# Changing a nanobody against an actinomycete VOC family protein

The target was a VOC family protein from Actinomycetes.

Target sequence: MTAYVDNITVDCADPWALAQFWTEVTGRPVGEDDQPGDPEIGITLDSGVTLLFIAVPEPKAGKNRLHLCLTPDNGTRDEEVERLLGLGATLHSDHRREDGSGWAVLQDPEGNEFCVLRSKAEKA

Starting nanobody, numbered sequentially along the chain: QVQLVESGGGLVQPGGSLRLSCAASGREFSDSTTTSMAWFRQAPGQGLEAVATIFVPYGRIYYADSVKGRFTISRDNSKNTLYLQMNSLRAEDTAVYYCAASLVLPGYRRYWGQGTLVTVSS

Backbone model:
Amino acid sequence: MTAYVDNITVDCADPWALAQFWTEVTGRPVGEDDQPGDPEIGITLDSGVTLLFIAVPEPKAGKNRLHLCLTPDNGTRDEEVERLLGLGATLHSDHRREDGSGWAVLQDPEGNEFCVLRSKAEKA
Amino acid sequence: QVQLVESGGGLVQPGGSLRLSCAASGREFSDSTTTSMAWFRQAPGQGLEAVATIFVPYGRIYYADSVKGRFTISRDNSKNTLYLQMNSLRAEDTAVYYCAASLVLPGYRRYWGQGTLVTVSS
């Protein structure tokens, strides 16, 4: 008897605004009937897992102990980092090395940490 | 695949109370697939507004600021019926009220009822 991941819930202040950032990250749309002001917004990923953004009154207090790790589909890690910074992410810590290895830790617009890894092509 | 049927709308005076019900059914409807059940409303000439939501996995409840302290969302023990208790009604609460259920199946989907009209008027 086992379980599987049905969705990943992201507690947030503004589900609509935060979900817009994550549509740009993932290339996946919000649910068809979701609208600004909804306290629940969903994005179904290509894997079938849903990112589910839920309005909560509590602000973030400390670093996240779970975070997403992203592999860019196209282009390089550094190109993806610059793209995401332009969309409203911030650089949290930089673990990239001169030899091209390593990763960057960014925060989304509500301060959730996530990693940007090298693309598959860069790792080859 | 999910059917939602609202009832309990009608005409009520300012300061009055009304209780809406939403009967939910369908083979995809269960607590294992449902992420939320909610009431939305649409006043004449206005967009759709989320009024109250139960987030099913943890039972957390959201209320729009305009209804906090006056409206109470709940579900019965069978979990097939969603309620909205509306107290201290005001003219600005006049709207068509819609029941909604959000499910994570293969994909995220929201289902809607047909709506029930609430008119708050002298």

All structures and binding effects here were predicted by a model, so experiments might show something different.

## Mutant 1: positions 102 and 104

Changing serine 102 to phenylalanine and valine 104 to alanine in CDR3 sent computed binding sharply down. In the starting nanobody, Ser102 hydrogen-bonded to target Glu40, and Val104 rested against target Asp6 and Thr50. The mutant could not be placed reliably on the target. Replacing a hydroxyl with a bulky ring beside a carboxylate was plausibly costly, though the smaller alanine may also have mattered. The starting design remained the parent.

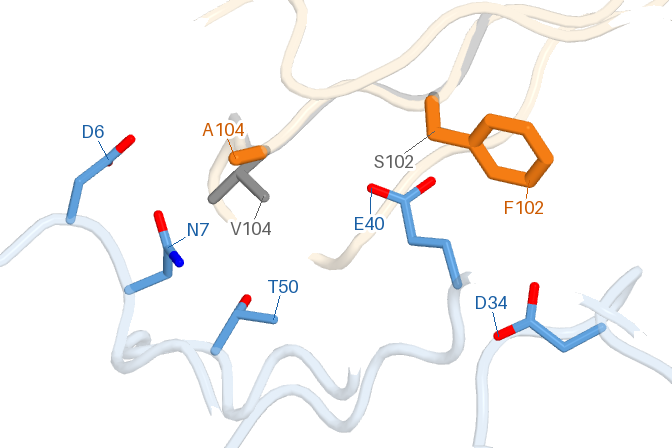
Serine 102 to phenylalanine and valine 104 to alanine, laid onto the parent's pose, with old side chains gray, new ones orange, and target residues, including Asp6, Glu40 and Thr50, blue. Each close-up shows one of several predicted models, with close polar atoms joined by dashes; a bond that most other predictions lack is treated as absent in the text.

## Mutant 2: positions 58 and 110

With tyrosine 58 to glutamine and arginine 110 to lysine, the nanobody was expected to be a stronger binder. Neither residue at 58, in CDR2, held a steady contact. Arg110 in CDR3 had formed salt bridges with target Asp34, Asp38 and Glu40, whereas lysine kept only the one to Asp34, so the contacts did not explain the gain. This mutant became the parent.

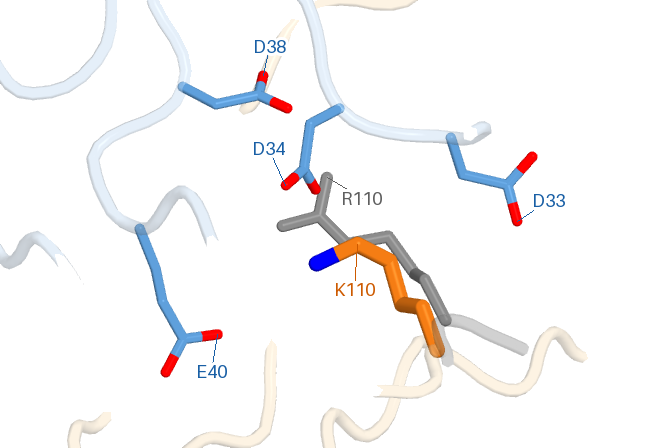
Arginine 110 to lysine, with target Asp33, Asp34, Asp38 and Glu40.

## Mutant 3: positions 60 and 104

Arginine 60 to tyrosine plus valine 104 to tryptophan lowered computed binding. In CDR2, Tyr60 kept arginine's contact with target Val56 and added Pro57. Trp104 lay against target Tyr4 and Asp6, where valine had made only light contacts, but the binder's framework Trp112 lost its hydrogen bond to target Asp33. The large indole may have shifted CDR3. Neither change was kept.

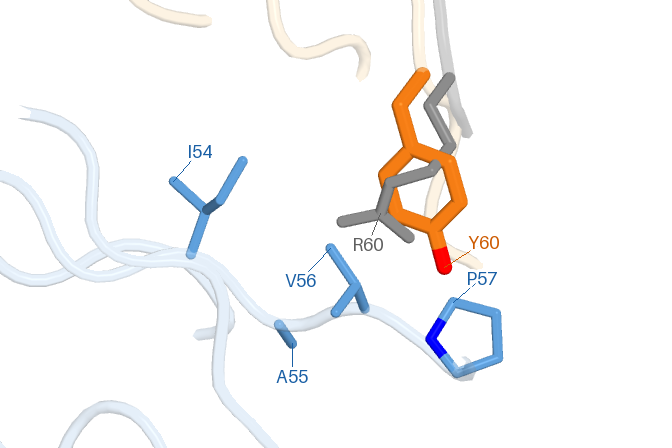
Arginine 60 to tyrosine, beside target Val56 and Pro57.

## Mutant 4: positions 60 and 102

The mutant carrying arginine 60 to asparagine and serine 102 to arginine was predicted to be a weaker binder. Asn60 only grazed target Ile54 and Val56. Arg102 formed salt bridges with target Asp34 and Glu40, but the binder's Lys110 lost its bridge to Asp34, and its Tyr108 lost hydrogen bonds to target Glu40 and Thr44. The new arginine seemed to compete with its neighbors for partners they already had.

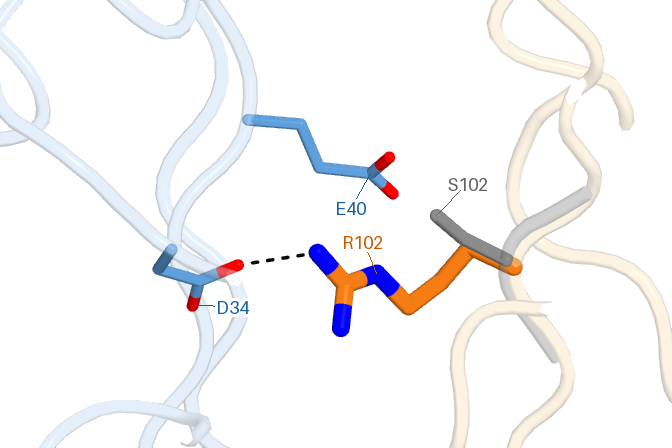
Serine 102 to arginine, with target Asp34 and Glu40.

## Mutant 5: position 108

On changing tyrosine 108 to asparagine, computed binding went down steeply. This CDR3 tyrosine had covered target Gly31, Asp34, Gly42, Thr50 and Leu52, while hydrogen-bonding to Asp34, Glu40 and, through the backbone, Thr44. The mutant had no dependable binding pose. Glycines leave room for a broad side chain to lie close to the target backbone, and asparagine was probably too short to fill that space.

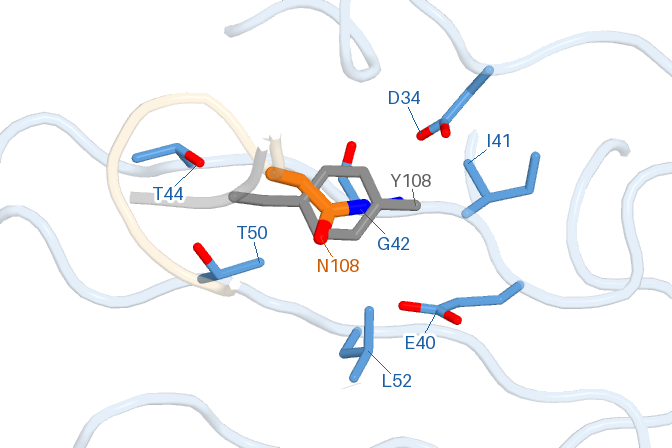
Tyrosine 108 to asparagine, among target Asp34, Glu40, Gly42 and Leu52.

## Mutant 6: positions 57 and 60

Two CDR2 changes, proline 57 to arginine and arginine 60 to tyrosine, raised computed binding. The binder's Pro57 had no steady partner, while Arg57 formed a salt bridge with target Asp6 and a hydrogen bond with Asn7. Tyr60 spread across target Val56 and Pro57, a nonpolar patch suited to a ring, and the binder's Gln58 now reached target Thr9 and Ile54. Either change could have contributed, and both passed into the new parent.

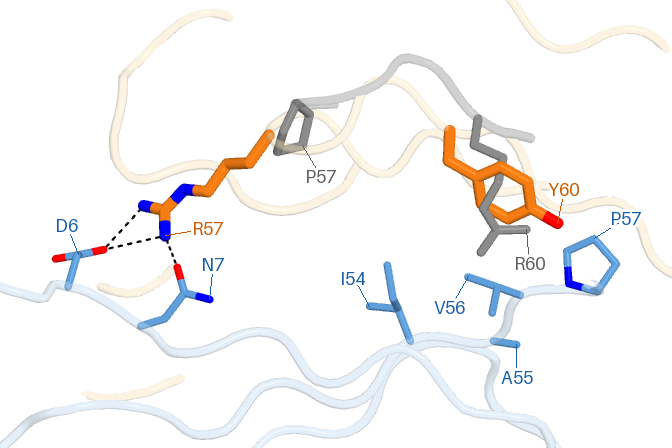
Proline 57 to arginine and arginine 60 to tyrosine, with target Asp6, Asn7, Val56 and Pro57.

## Mutant 7: position 36

Serine 36 to histidine, in CDR1, was expected to give a much weaker binder. Serine's small hydroxyl had hydrogen-bonded to target Glu40, and with histidine no trustworthy pose emerged. A rigid ring may have been unable to make that bond in the available space.

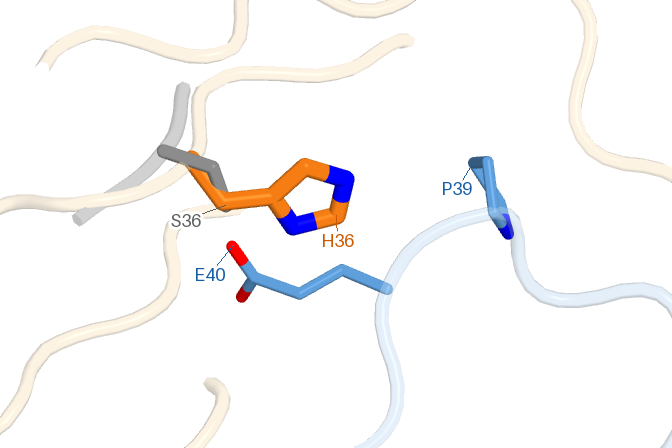
Serine 36 to histidine, next to target Pro39 and Glu40.

## Mutant 8: positions 60 and 108

After tyrosine 60 to phenylalanine and tyrosine 108 to leucine, computed binding fell far below the parent's. Phe60 held target Val56 but no longer Pro57. Of the many target contacts at 108, leucine retained only Leu52, and the binder's Lys110 lost its salt bridge to target Asp34. The shrunken footprint at 108 looked the likelier cause, although the changes were not separated.

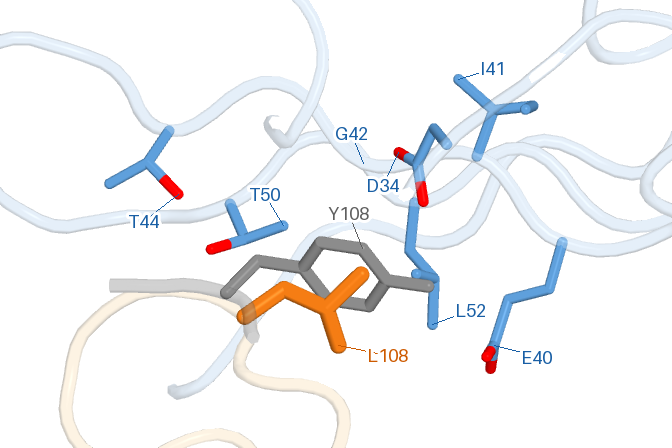
Tyrosine 108 to leucine, with target Glu40, Gly42, Thr50 and Leu52.

## Mutant 9: positions 58 and 104

Combining glutamine 58 to tyrosine with valine 104 to tyrosine gave a far weaker predicted binder. Tyr58 preserved the contacts with target Thr9 and Ile54, and Tyr104 added hydrogen bonds to the backbone of target Asp6 and Gly48. However, the binder's Tyr108 lost its hold on target Thr44 and Thr50, and its Thr35 left target Leu52. Accommodating the new rings may have unseated these more valuable contacts.

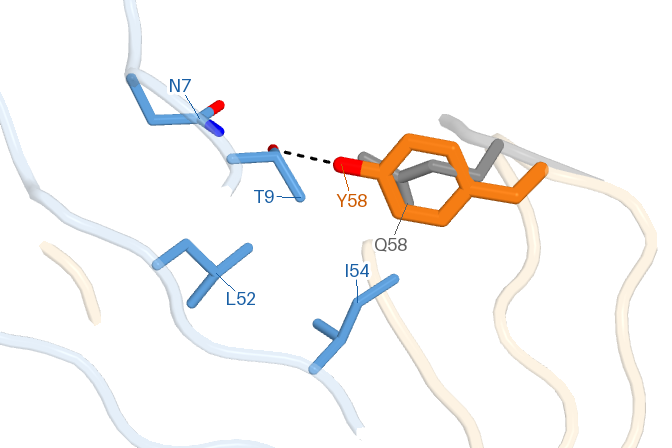
Glutamine 58 to tyrosine, near target Thr9 and Ile54.

## Mutant 10: positions 36 and 55

Serine 36 to tyrosine and phenylalanine 55 to isoleucine together caused a large drop in computed binding. Tyr36 pressed against target Glu40 without serine's hydrogen bond. In CDR2, Ile55 kept target Pro39 and Ile54 but lost Glu40, and the binder's Arg57 lost its salt bridge to target Asp6. Both changes thus removed an interaction with Glu40, which may explain part of the drop.

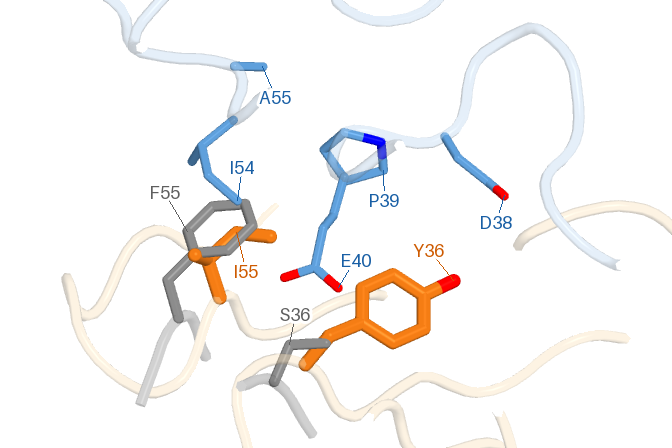
Serine 36 to tyrosine and phenylalanine 55 to isoleucine, with target Pro39, Glu40 and Ile54.

## Mutant 11: positions 36 and 53

With serine 36 to phenylalanine and threonine 53 to valine, computed binding went down. Val53 in CDR2 sat more snugly on target Pro39 than threonine had, and Phe36 touched target Pro39 and Glu40. The hydrogen bond from position 36 was gone, as was that between the binder's Trp112 and target Asp33. Extra nonpolar contact apparently did not repay those losses.

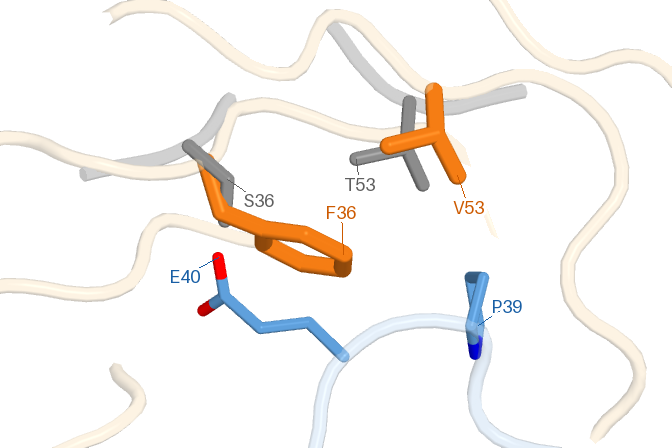
Serine 36 to phenylalanine and threonine 53 to valine, beside target Pro39 and Glu40.

## Mutant 12: positions 107 and 108

The CDR3 pair glycine 107 to leucine and tyrosine 108 to valine was expected to make a much weaker binder. Leu107 made fuller contact with target Thr44, but Val108 merely brushed the surface tyrosine had covered, without its hydrogen bonds to target Glu40 and Thr44. This fitted a need for reach at 108, though losing glycine's flexibility could also have hurt.

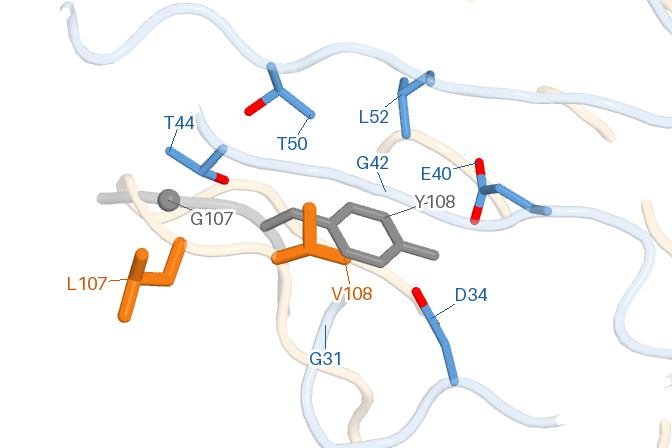
Glycine 107 to leucine and tyrosine 108 to valine, with target Gly31, Gly42, Thr44 and Thr50.

## Mutant 13: positions 57 and 104

Arginine 57 to alanine with valine 104 to tryptophan drove computed binding far down. The pose was too uncertain to read new contacts from. Alanine could not have replaced arginine's bonds to target Asp6 and Asn7, and tryptophan added considerable bulk where valine had lightly touched target Asp6 and Thr50. Both may have disturbed the same edge of the site.

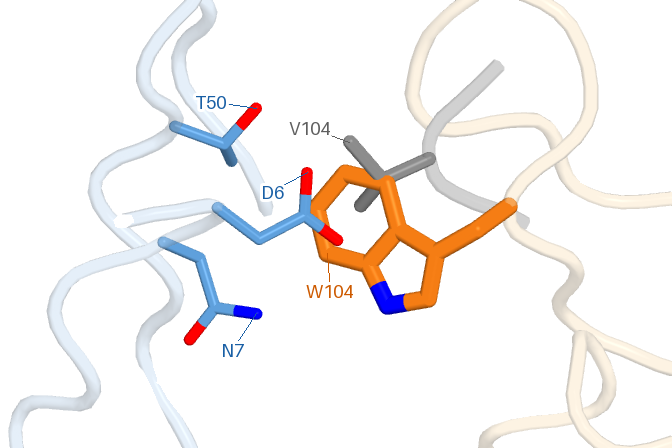
Valine 104 to tryptophan, near target Asp6, Asn7 and Thr50.

## Mutant 14: positions 36 and 107

Serine 36 to arginine plus glycine 107 to alanine left computed binding about level. Arg36 replaced serine's hydrogen bond with salt bridges to target Asp38 and Glu40, and Ala107 leaned on target Thr44, while the binder's Trp112 lost its bond to target Asp33. Size alone therefore seemed not to be the problem at 36: unlike the rings, arginine could flex and offer a full positive charge. The parent was retained.

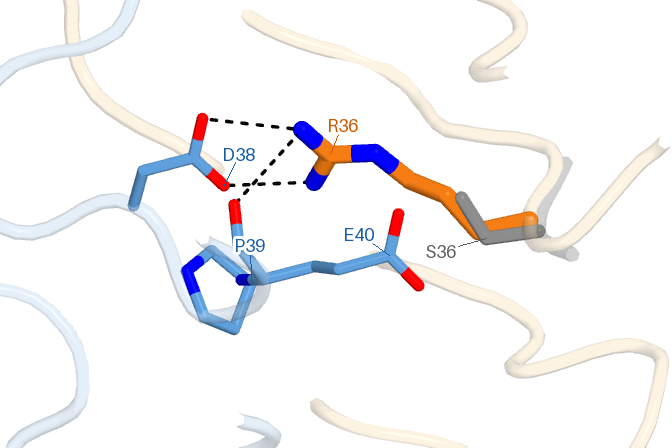
Serine 36 to arginine, with target Asp38, Pro39 and Glu40.

## Mutant 15: positions 55 and 110

Carrying phenylalanine 55 to isoleucine and lysine 110 to arginine, the nanobody was predicted to be a weaker binder. Arg110 added salt bridges to target Asp38 and Glu40. Ile55, however, lost target Pro39 and Glu40, keeping only Ile54, and the binder's Gln58 came away from target Thr9 and Ile54. Looser CDR2 packing may have outweighed the added charge pairs.

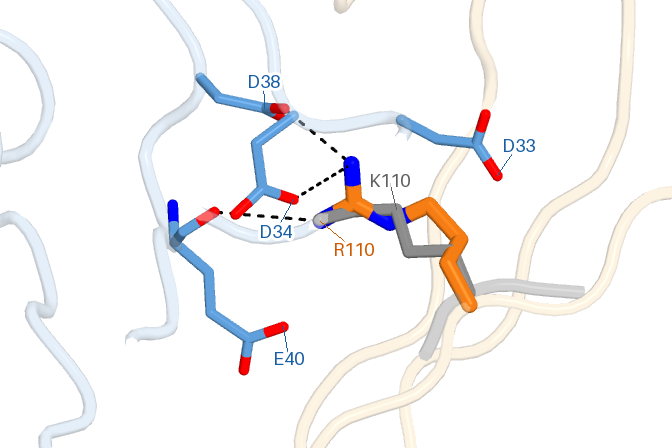
Lysine 110 to arginine, among target Asp33, Asp34, Asp38 and Glu40.

## Mutant 16: positions 108 and 110

After tyrosine 108 to arginine and lysine 110 to arginine, computed binding was essentially unchanged. Arg108 still lay across target Gly31 and Gly42, kept the backbone bond to Thr44, and formed salt bridges with Asp34 and Glu40. Arg110 added a bridge to target Asp38, while the binder's Ser102 lost its bond to target Glu40. Arginine's length and flat guanidinium group probably let it stand in for the ring. Neither change was carried forward.

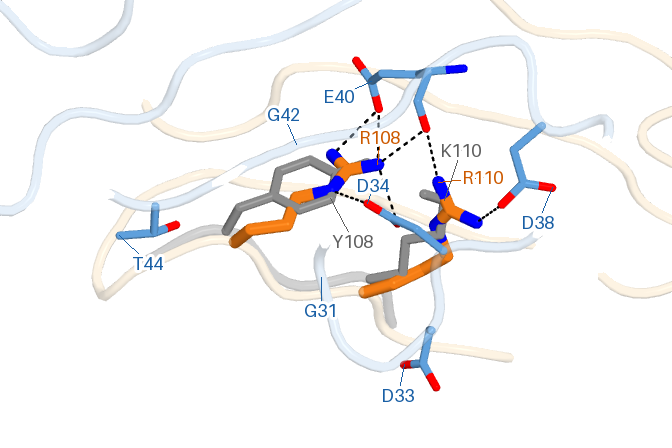
Tyrosine 108 to arginine and lysine 110 to arginine, with target Asp34, Asp38, Glu40 and Gly42.

## Mutant 17: position 108

With tyrosine 108 to tryptophan alone, computed binding went up. The indole kept target Glu40, Gly42 and Leu52 in contact, added Asp34 and Ile41, and hydrogen-bonded to Asp34 in place of Glu40. Contacts with target Gly31 and Thr50 lapsed, but the backbone bond to Thr44 survived. A broader ring with a hydrogen-bond donor appeared to suit this partly acidic, partly nonpolar surface. This mutant became the parent.

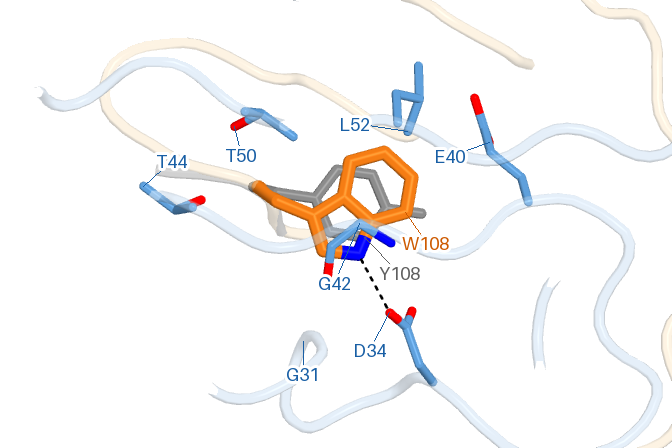
Tyrosine 108 to tryptophan, with target Asp34, Glu40, Gly42, Thr44 and Leu52.

## Mutant 18: position 57

Arginine 57 to alanine, by itself, was expected to yield a weaker binder. The salt bridge to target Asp6 and the hydrogen bond to Asn7 disappeared, and alanine found no lasting contact. This isolated the arginine's contribution and suggested that its value went beyond simply replacing proline. Arg57 stayed.

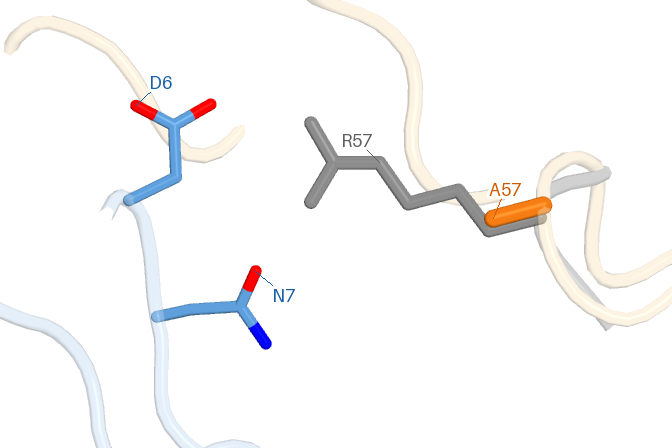
Arginine 57 to alanine, beside target Asp6 and Asn7.

## The resulting design and what the target wanted

The best design was mutant 17, expected to be a much stronger binder than the start. It carried proline 57 to arginine, tyrosine 58 to glutamine, arginine 60 to tyrosine, tyrosine 108 to tryptophan and arginine 110 to lysine, and its interface was predicted with confidence.

Final sequence: QVQLVESGGGLVQPGGSLRLSCAASGREFSDSTTTSMAWFRQAPGQGLEAVATIFVRQGYIYYADSVKGRFTISRDNSKNTLYLQMNSLRAEDTAVYYCAASLVLPGWRKYWGQGTLVTVSS

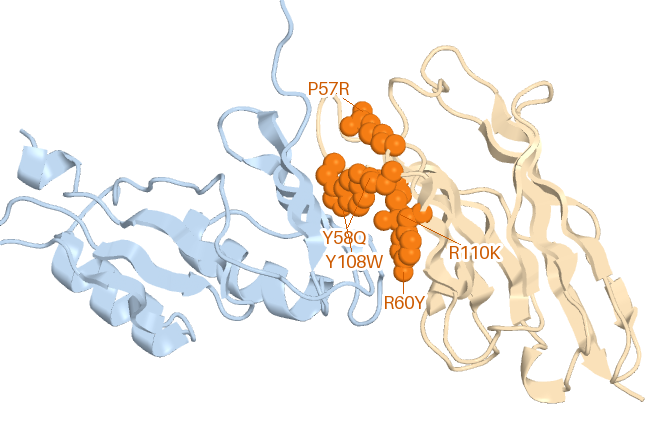
The whole final complex, with the target pale blue, the binder pale orange and side chains that differ from the start as orange spheres.

The predictions favored a long or broad side chain with a flat, hydrogen-bonding end at binder position 108, covering target Gly42 and reaching the nearby acids. Tryptophan did best, tyrosine served, and arginine was tolerated alongside Arg110. They also favored keeping the binder's small hydroxyl residues, Thr35, Ser36 and Ser102, around target Glu40, although Thr35 was never varied.

In CDR2, the preferred combination was Arg57 facing target Asp6 and Asn7, Phe55 against target Pro39 and Ile54, and Tyr60 on target Val56 and Pro57. Gln58 and Lys110 were favored as a pair, with a single salt bridge from lysine to target Asp34 apparently sufficient. Of these five positions, only 57 was tested alone.

The predictions argued against rings at binder position 36 and shorter side chains at 108. Every mutant that replaced the binder's Phe55, Ser102 or Val104 also fared worse, always with a second change present. Extra salt bridges to the target's acidic patch brought no reliable gain, so the predictions favored adding charge only where existing packing and hydrogen bonds survived.